# Fitting a helical minibinder to a dehydrogenase's β-sheet

An exposed β-sheet poses a mixed chemical problem. Small and nonpolar side chains lie beside charged ones, so a binder has to cover the greasy patches without stranding a charge away from water or a partner. Here the sheet belongs to a 3-hydroxyacyl-CoA dehydrogenase from Micrococcaceae, and a 77-residue minibinder meets it with two helices.

Target sequence, possibly a single domain of the protein: MRALARTIAQAAVEVLAGTRPVQQLSRTLDPGCLAALQHRAALTRAHAASVQGGQSRLHRSPMVRSVHLCAVTDGVYEASLVVSEELRSRAVAMRLEGNNGAWKVTALEIG

Starting binder sequence: GPEEARELKKSQETANLVKVALRHLKKPASRLSKEEMIKIIKANIQILENAFEESSIITDEMISDYKELKRMLKAVQ

Modelled complex:
Amino acid sequence: MRALARTIAQAAVEVLAGTRPVQQLSRTLDPGCLAALQHRAALTRAHAASVQGGQSRLHRSPMVRSVHLCAVTDGVYEASLVVSEELRSRAVAMRLEGNNGAWKVTALEIG
Amino acid sequence: GPEEARELKKSQETANLVKVALRHLKKPASRLSKEEMIKIIKANIQILENAFEESSIITDEMISDYKELKRMLKAVQ
Repeated sequence: MRALARTIAQAAVEVLAGTRPVQQLSRTLDPGCLAALQHRAALTRAHAASVQGGQSRLHRSPMVRSVHLCAVTDGVYEASLVVSEELRSRAVAMRLEGNNGAWKVTALEIG
Repeated sequence: GPEEARELKKSQETANLVKVALRHLKKPASRLSKEEMIKIIKANIQILENAFEESSIITDEMISDYKELKRMLKAVQ
């Protein structure tokens, strides 16, 4: 579970940074989380373009620094992560729900 | 000094971690039971209590997050 939460958190921050297409998370995030992430990534890209043509082309990959995992109930995990980028760190909170051997993110908050 | 700057950054990251978790928990579409909410609130309290023991730098935001978590725990019980 920790490895999955790390992978999702890193990928989500990469989407916000403009280095990963949001569609790569379509099987992992439920539709509401995917749409919200896509919307925020579009706002972040528009803002970066208006300021200086985007420093999102810096090739430093985000790194997960910490993972706090809580087994809430059978088939439900809550994870809180710190993901570092070149100029800042982001906090990520997510709910992971398991069904029929597949895990999906059903709630996602990125700082 | 560099050691103090590193420790402050760690404390700020912890405060931001719990702040984002608080925002996440307060979303109105939560499907969590009362018992599930208590468990997550207590886990976040433990994160801050560990940081208070390990860090010489305790920020105003860490204190604010801690007070809010304590308030939420009392309200849900």

Every structure and outcome here reflects a computer prediction of the interface, not a laboratory measurement. Each step makes one edit to the incumbent, the best design so far, and is judged against it.

## Step 1: R23Y

Problem: Arg23, on the binder's first helix, rests against the target's Glu109 and forms a salt bridge with it. How does tyrosine fare there?

Solution: Predicted affinity decreases sharply, and the binder can no longer be placed reliably. Tyrosine has no positive charge, so losing the pairing with Glu109 is the likely cause.

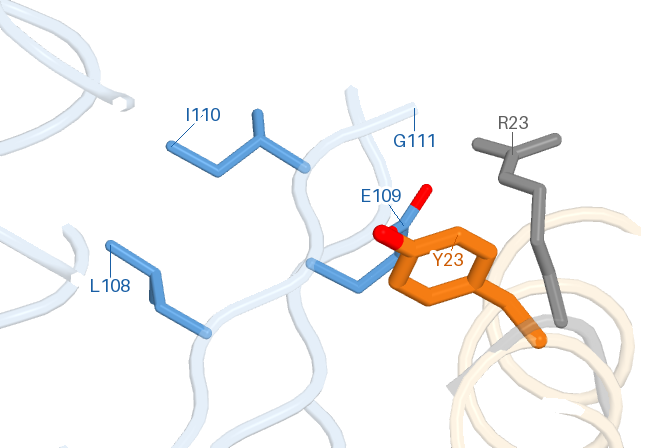
R23Y, with the old side chain in gray, the new one in orange, and target residues Leu108 to Gly111 in blue. In every panel, a dashed line is a polar contact in that particular model; the discussion ignores those that don't recur across predictions.

## Step 2: A43S

Problem: Ala43, on the binder's second helix, has no consistent contact with the target. What does adding serine's hydroxyl do?

Solution: It brings a large predicted loss. Ser43 touches the target's Cys70, where its hydroxyl may give up water without gaining a hydrogen bond in return.

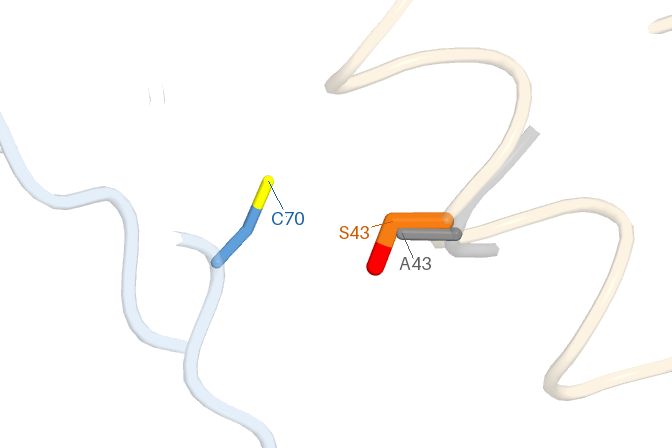
A43S beside the target's Cys70.

## Step 3: H24F

Problem: His24, on the first helix, hydrogen-bonds to the target's Glu78 and lies against Ala93, Met94, Ala107 and Glu109. What if it becomes phenylalanine?

Solution: The edit is strongly disfavored by the calculation, which finds no dependable binding arrangement. Phenylalanine cannot make the hydrogen bond, and its larger, rigid ring may fit too poorly to compensate.

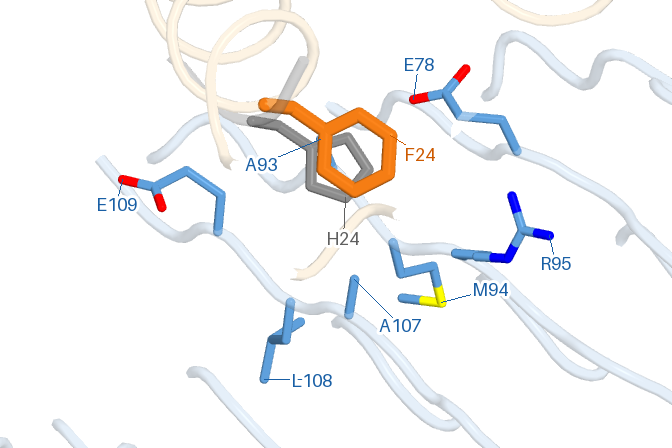
H24F among the target's Glu78, Ala93, Met94, Ala107 and Glu109.

## Step 4: L17V

Problem: Leu17, on the first helix, nestles among the target's His68, Ser80, Leu81 and Val82. How does the smaller valine compare?

Solution: The predicted loss is large, and the binder's placement becomes uncertain. Valine is one carbon shorter and less suited to helices, so it probably fails to fill this patch as leucine does.

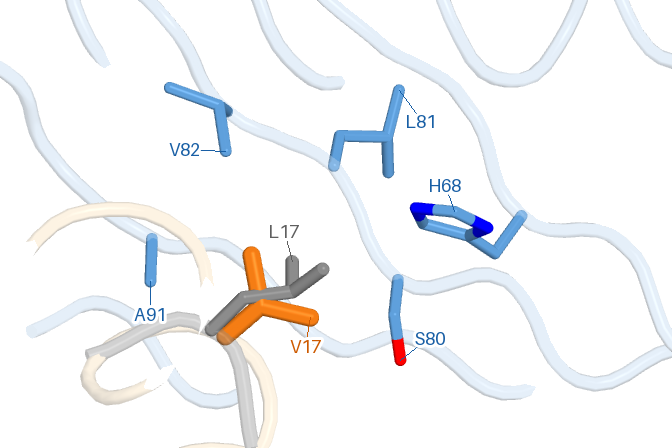
L17V with the target's His68, Ser80, Leu81 and Val82.

## Step 5: E36M

Problem: Glu36, on the second helix, leans on the target's Val72 and Thr73. What happens with uncharged methionine in its place?

Solution: Predicted affinity falls steeply, with no well-defined complex. The old contacts do not explain this, though the acid may help orient the binder or stabilize its helix.

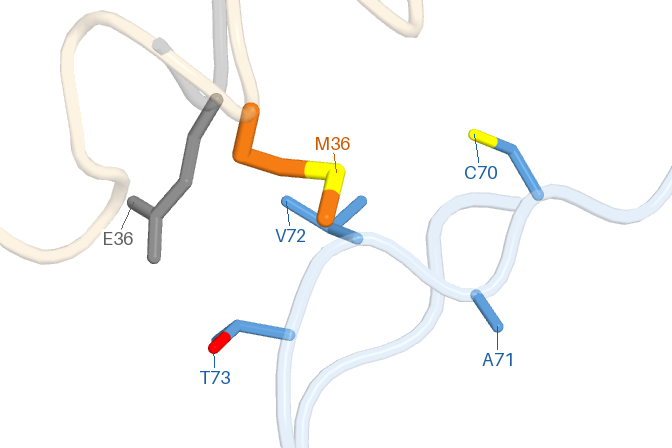
E36M overlaid on the incumbent's pose, near target residues Cys70 to Thr73.

## Step 6: V20Y

Problem: Val20, on the first helix, sits against the target's Ala91, Val92 and Glu109. What comes of enlarging it to tyrosine?

Solution: The calculation heavily disfavors the edit and cannot settle on a docked position. The helix probably runs too close to the sheet here to admit an aromatic ring.

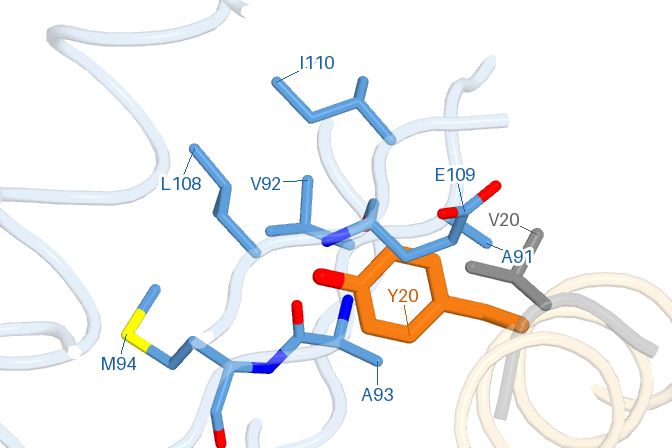
V20Y overlaid on the incumbent's pose, near the target's Ala91, Val92, Ala93 and Glu109.

## Step 7: V20N

Problem: Asparagine is polar and close to valine in size. How does it fare in place of the binder's Val20, against the target's Ala91, Val92 and Glu109?

Solution: This too is a large predicted loss, without a trustworthy pose. Size alone seems insufficient: a covered amide needs hydrogen-bond partners, which this spot may not supply.

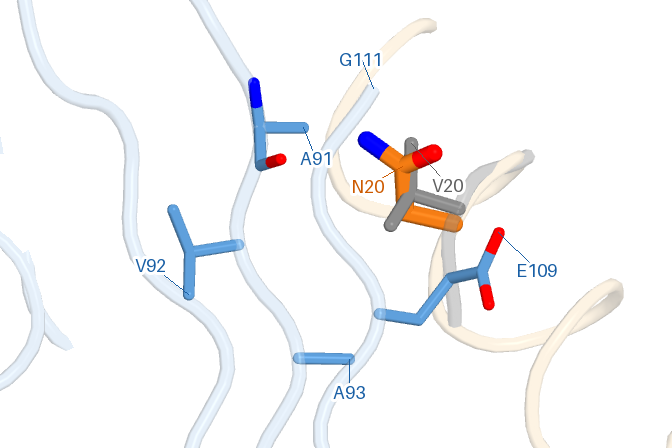
V20N overlaid on the incumbent's pose, with the target's Ala91, Val92, Ala93 and Glu109.

## Step 8: H24M

Problem: The binder's His24 bonds to the target's Glu78 and touches Ala93, Met94, Ala107 and Glu109. What does flexible, nonpolar methionine do here?

Solution: Predicted affinity increases, and H24M is carried forward. Met24 lacks the hydrogen bond but touches all five of those target residues, plus Arg95 and Leu108. Elsewhere, the binder's Val20 gains contact with the target's Ala93, and its Ala43 with Cys70. The binder's Leu17 leaves Val82, and its Lys27 loses a hydrogen bond to the Leu108 backbone.

Phenylalanine also lacks the bond to Glu78, so shape probably separates the two edits: methionine can bend to follow a surface that a stiff ring cannot.

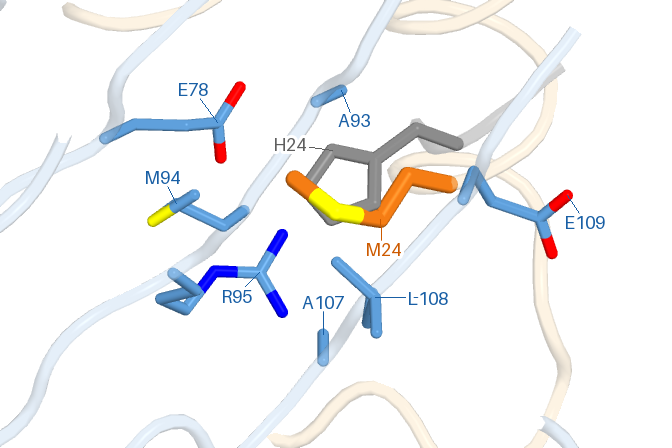
H24M among the target's Glu78, Ala93 to Arg95, and Ala107 to Glu109.

## Step 9: K39I

Problem: In the new incumbent, Lys39 on the second helix touches the target's Val72. What follows from swapping it for isoleucine?

Solution: A large predicted loss follows. The binder docks differently, with Ile39 against the target's Ser89 and Arg90. A hydrophobic residue here may encourage a competing, poorer arrangement.

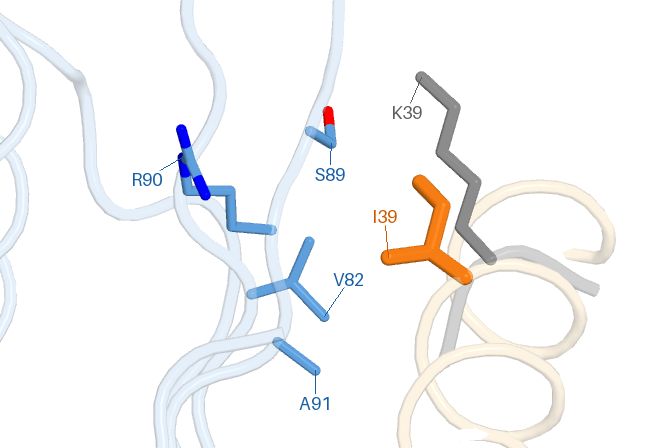
K39I, with the incumbent overlaid on the variant's pose, near the target's Ser89 and Arg90.

## Step 10: K27E

Problem: Lys27, on the first helix, lies along the target's Glu109 in a salt bridge. What does reversing its charge with glutamate do?

Solution: Predicted affinity drops far below the incumbent's, and no reliable complex emerges. An attraction to Glu109 presumably becomes a repulsion, which agrees with the cost of removing the binder's Arg23.

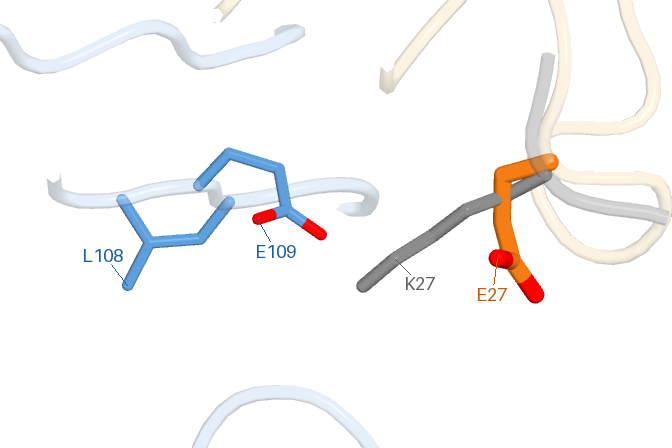
K27E overlaid on the incumbent's pose, beside the target's Leu108 and Glu109.

## Step 11: I47L

Problem: Ile47, on the second helix, contacts the target's His68. How does its isomer leucine compare?

Solution: Leucine is strongly disfavored by the calculation. It still touches His68, but the binder's Leu17 loses His68 and regains Val82, while its Val20 loses Glu109. Moving the side chain's branch may shift how both helices sit, although these modest changes do not fully explain so large an effect.

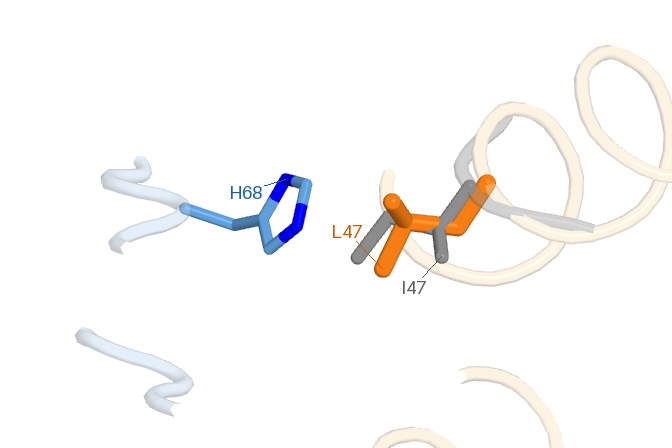
I47L next to the target's His68.

## Step 12: V20F

Problem: The binder's Val20 now touches the target's Ala91, Ala93 and Glu109. What is the effect of phenylalanine?

Solution: Predicted affinity decreases greatly, and the docking is unresolved. Since rings with and without a hydroxyl both fare badly, bulk is the likely obstacle.

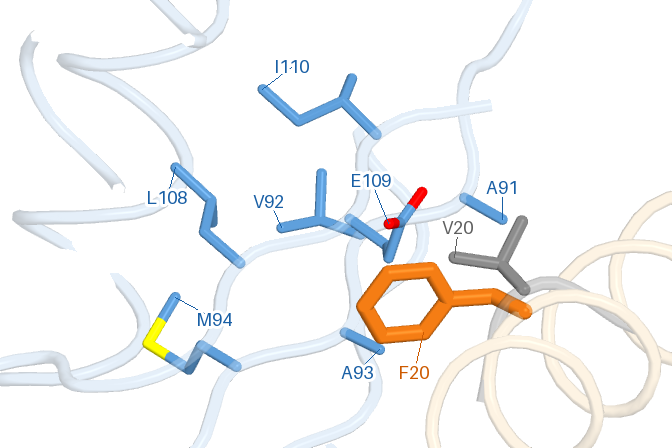
V20F overlaid on the incumbent's pose, near the target's Ala91, Ala93 and Glu109.

## Step 13: K39W

Problem: The binder's Lys39 lies against the target's Val72. What if tryptophan's broad ring takes its place?

Solution: The result is a large predicted loss. The binder again adopts another pose, this time with Trp39 on the target's Arg65. The ring may fit poorly beside Val72 and find other surface to cover.

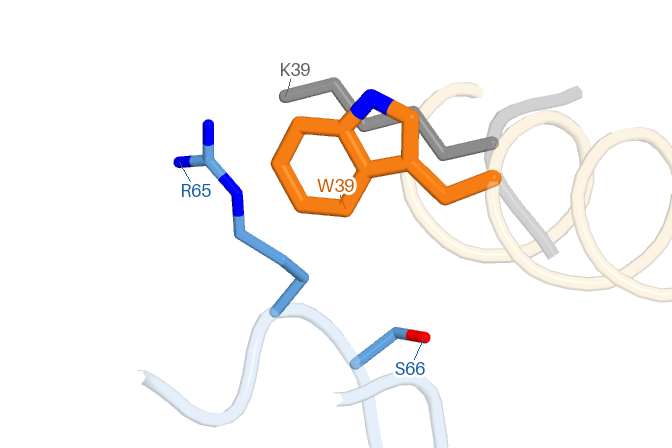
K39W, with the incumbent overlaid on the variant's pose, near the target's Arg65 and Ser66.

## Step 14: K39Y

Problem: Tyrosine combines a ring with a polar tip. How does it serve in place of the binder's Lys39, beside the target's Val72?

Solution: The calculation disfavors it by a wide margin and yields no convincing placement. Isoleucine, tryptophan and tyrosine all remove both a charge and a slender, flexible chain, so either property could be what matters.

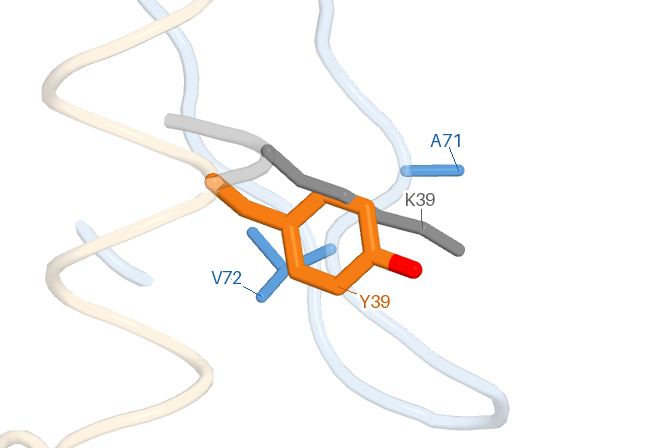
K39Y with the target's Ala71 and Val72.

## Step 15: I47S

Problem: The binder's Ile47 rests on the target's His68. What happens when it becomes small, polar serine?

Solution: Predicted affinity declines sharply, leaving the binder's position in doubt. Serine probably offers too little nonpolar surface to His68. Taken with leucine's result, this suggests that both size and shape count here.

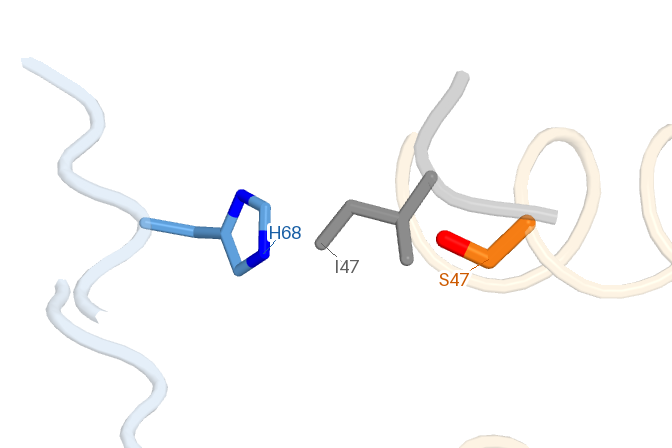
I47S next to the target's His68.

## Step 16: L8R

Problem: Leu8, early in the binder's first helix, makes no lasting contact with the target. What does arginine change?

Solution: It gives a predicted gain, and L8R joins H24M in the incumbent. Arg8 has no regular target partner either, and the only new contact is between the binder's Leu17 and the target's Val82. The contacts leave the gain largely unexplained; a charged side chain may simply suit a water-facing position better.

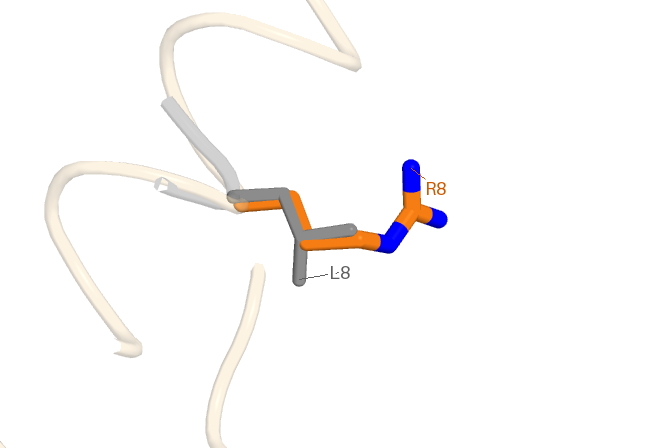
L8R, with no target residue near enough to be drawn.

## Step 17: P28R

Problem: Pro28, at the far end of the binder's first helix, has no stable contact with the target. How does arginine fare there?

Solution: It is favored by the calculation, so P28R is kept as well. Arg28 forms a salt bridge with the target's Glu78 and touches Ala107, though it also approaches the positive Arg95. The binder's Glu36 now pairs with Arg95, while its Leu17 loses Val82 and its Val20 loses Val92 and Ala93.

The new salt bridges plausibly outweigh the repulsion and the lost packing. Removing proline may also relax the end of the helix.

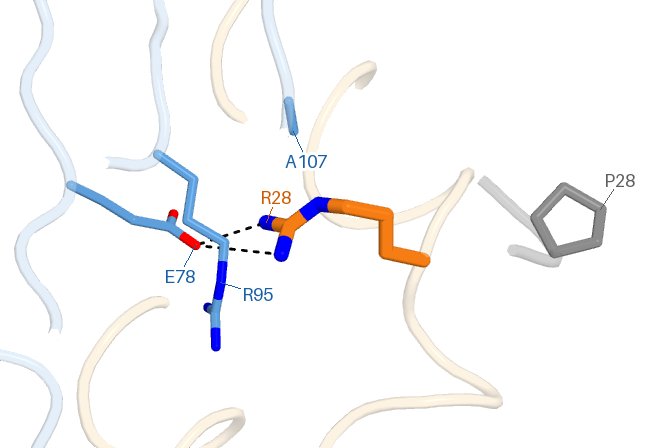
P28R, with the earlier binder overlaid on the variant's pose, near the target's Glu78, Arg95 and Ala107.

## Step 18: E13Q

Problem: Glu13, on the first helix, forms a salt bridge with the target's Arg65, touches Val82 and Ser89, and hydrogen-bonds to Ser89. What does neutral glutamine do?

Solution: Predicted affinity is essentially unchanged, and the incumbent stays. Gln13 keeps the Val82 contact and the bond to Ser89 but loses the salt bridge. The binder's Lys9 also no longer lies near Arg65, so relief from that repulsion may offset the lost attraction.

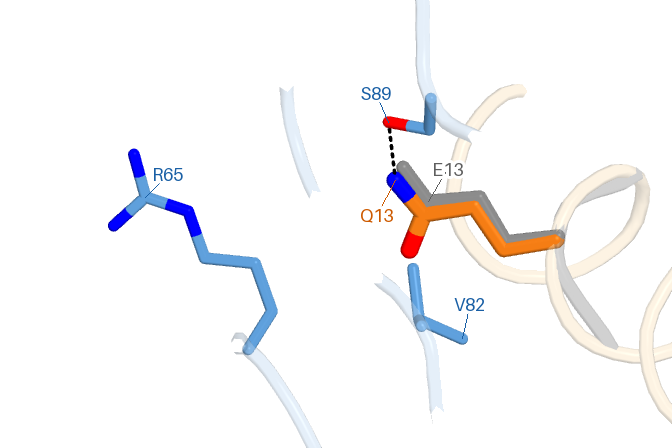
E13Q with the target's Arg65, Val82 and Ser89.

## The design with L8R, H24M and P28R

The best design overall carries these three edits, which together give a large predicted gain over the start and a confidently modelled interface.

Final binder sequence: GPEEARERKKSQETANLVKVALRMLKKRASRLSKEEMIKIIKANIQILENAFEESSIITDEMISDYKELKRMLKAVQ

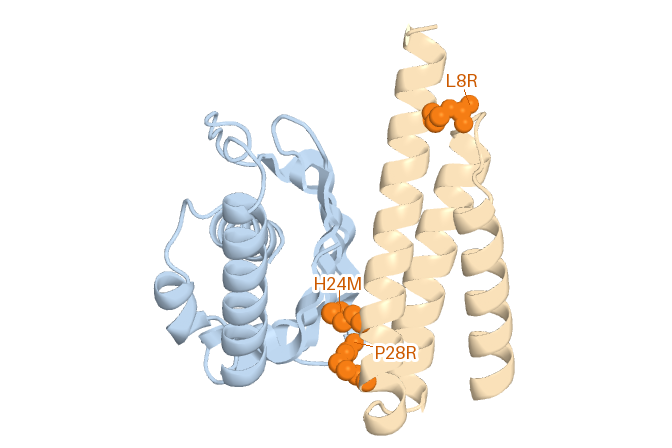
The whole final complex, with the target in pale blue, the binder in pale orange, and the side chains changed by L8R, H24M and P28R as orange spheres.

## What does this target want from a binder?

The predictions favor a closely fitted nonpolar core. On the binder's first helix, that means leucine at 17 reaching the target's His68, Ser80 and Leu81, compact valine at 20 over Ala91, and flexible methionine at 24 across Ala93, Met94 and Ala107. On the second helix, it means alanine at 43 by the target's Cys70 and isoleucine at 47 on His68. The binder's Ile40 also contacts the sheet, but it is untested.

Around that core, they favor complementary charges: the binder's Arg23 and Lys27 for the target's Glu109, Arg28 for Glu78, and Glu36 for Arg95. Lysine is preferred at binder position 39 and arginine over leucine at 8, while 13 accepts either glutamate or glutamine.

The calculations argue against phenylalanine or tyrosine at 20, phenylalanine at 24, small polar residues at 20, 43 or 47, and hydrophobic replacements at 36 or 39. They likewise disfavor removing or reversing the positive charges facing Glu109. Even conservative edits deserve caution on this sheet, since L17V and I47L each bring a large predicted loss.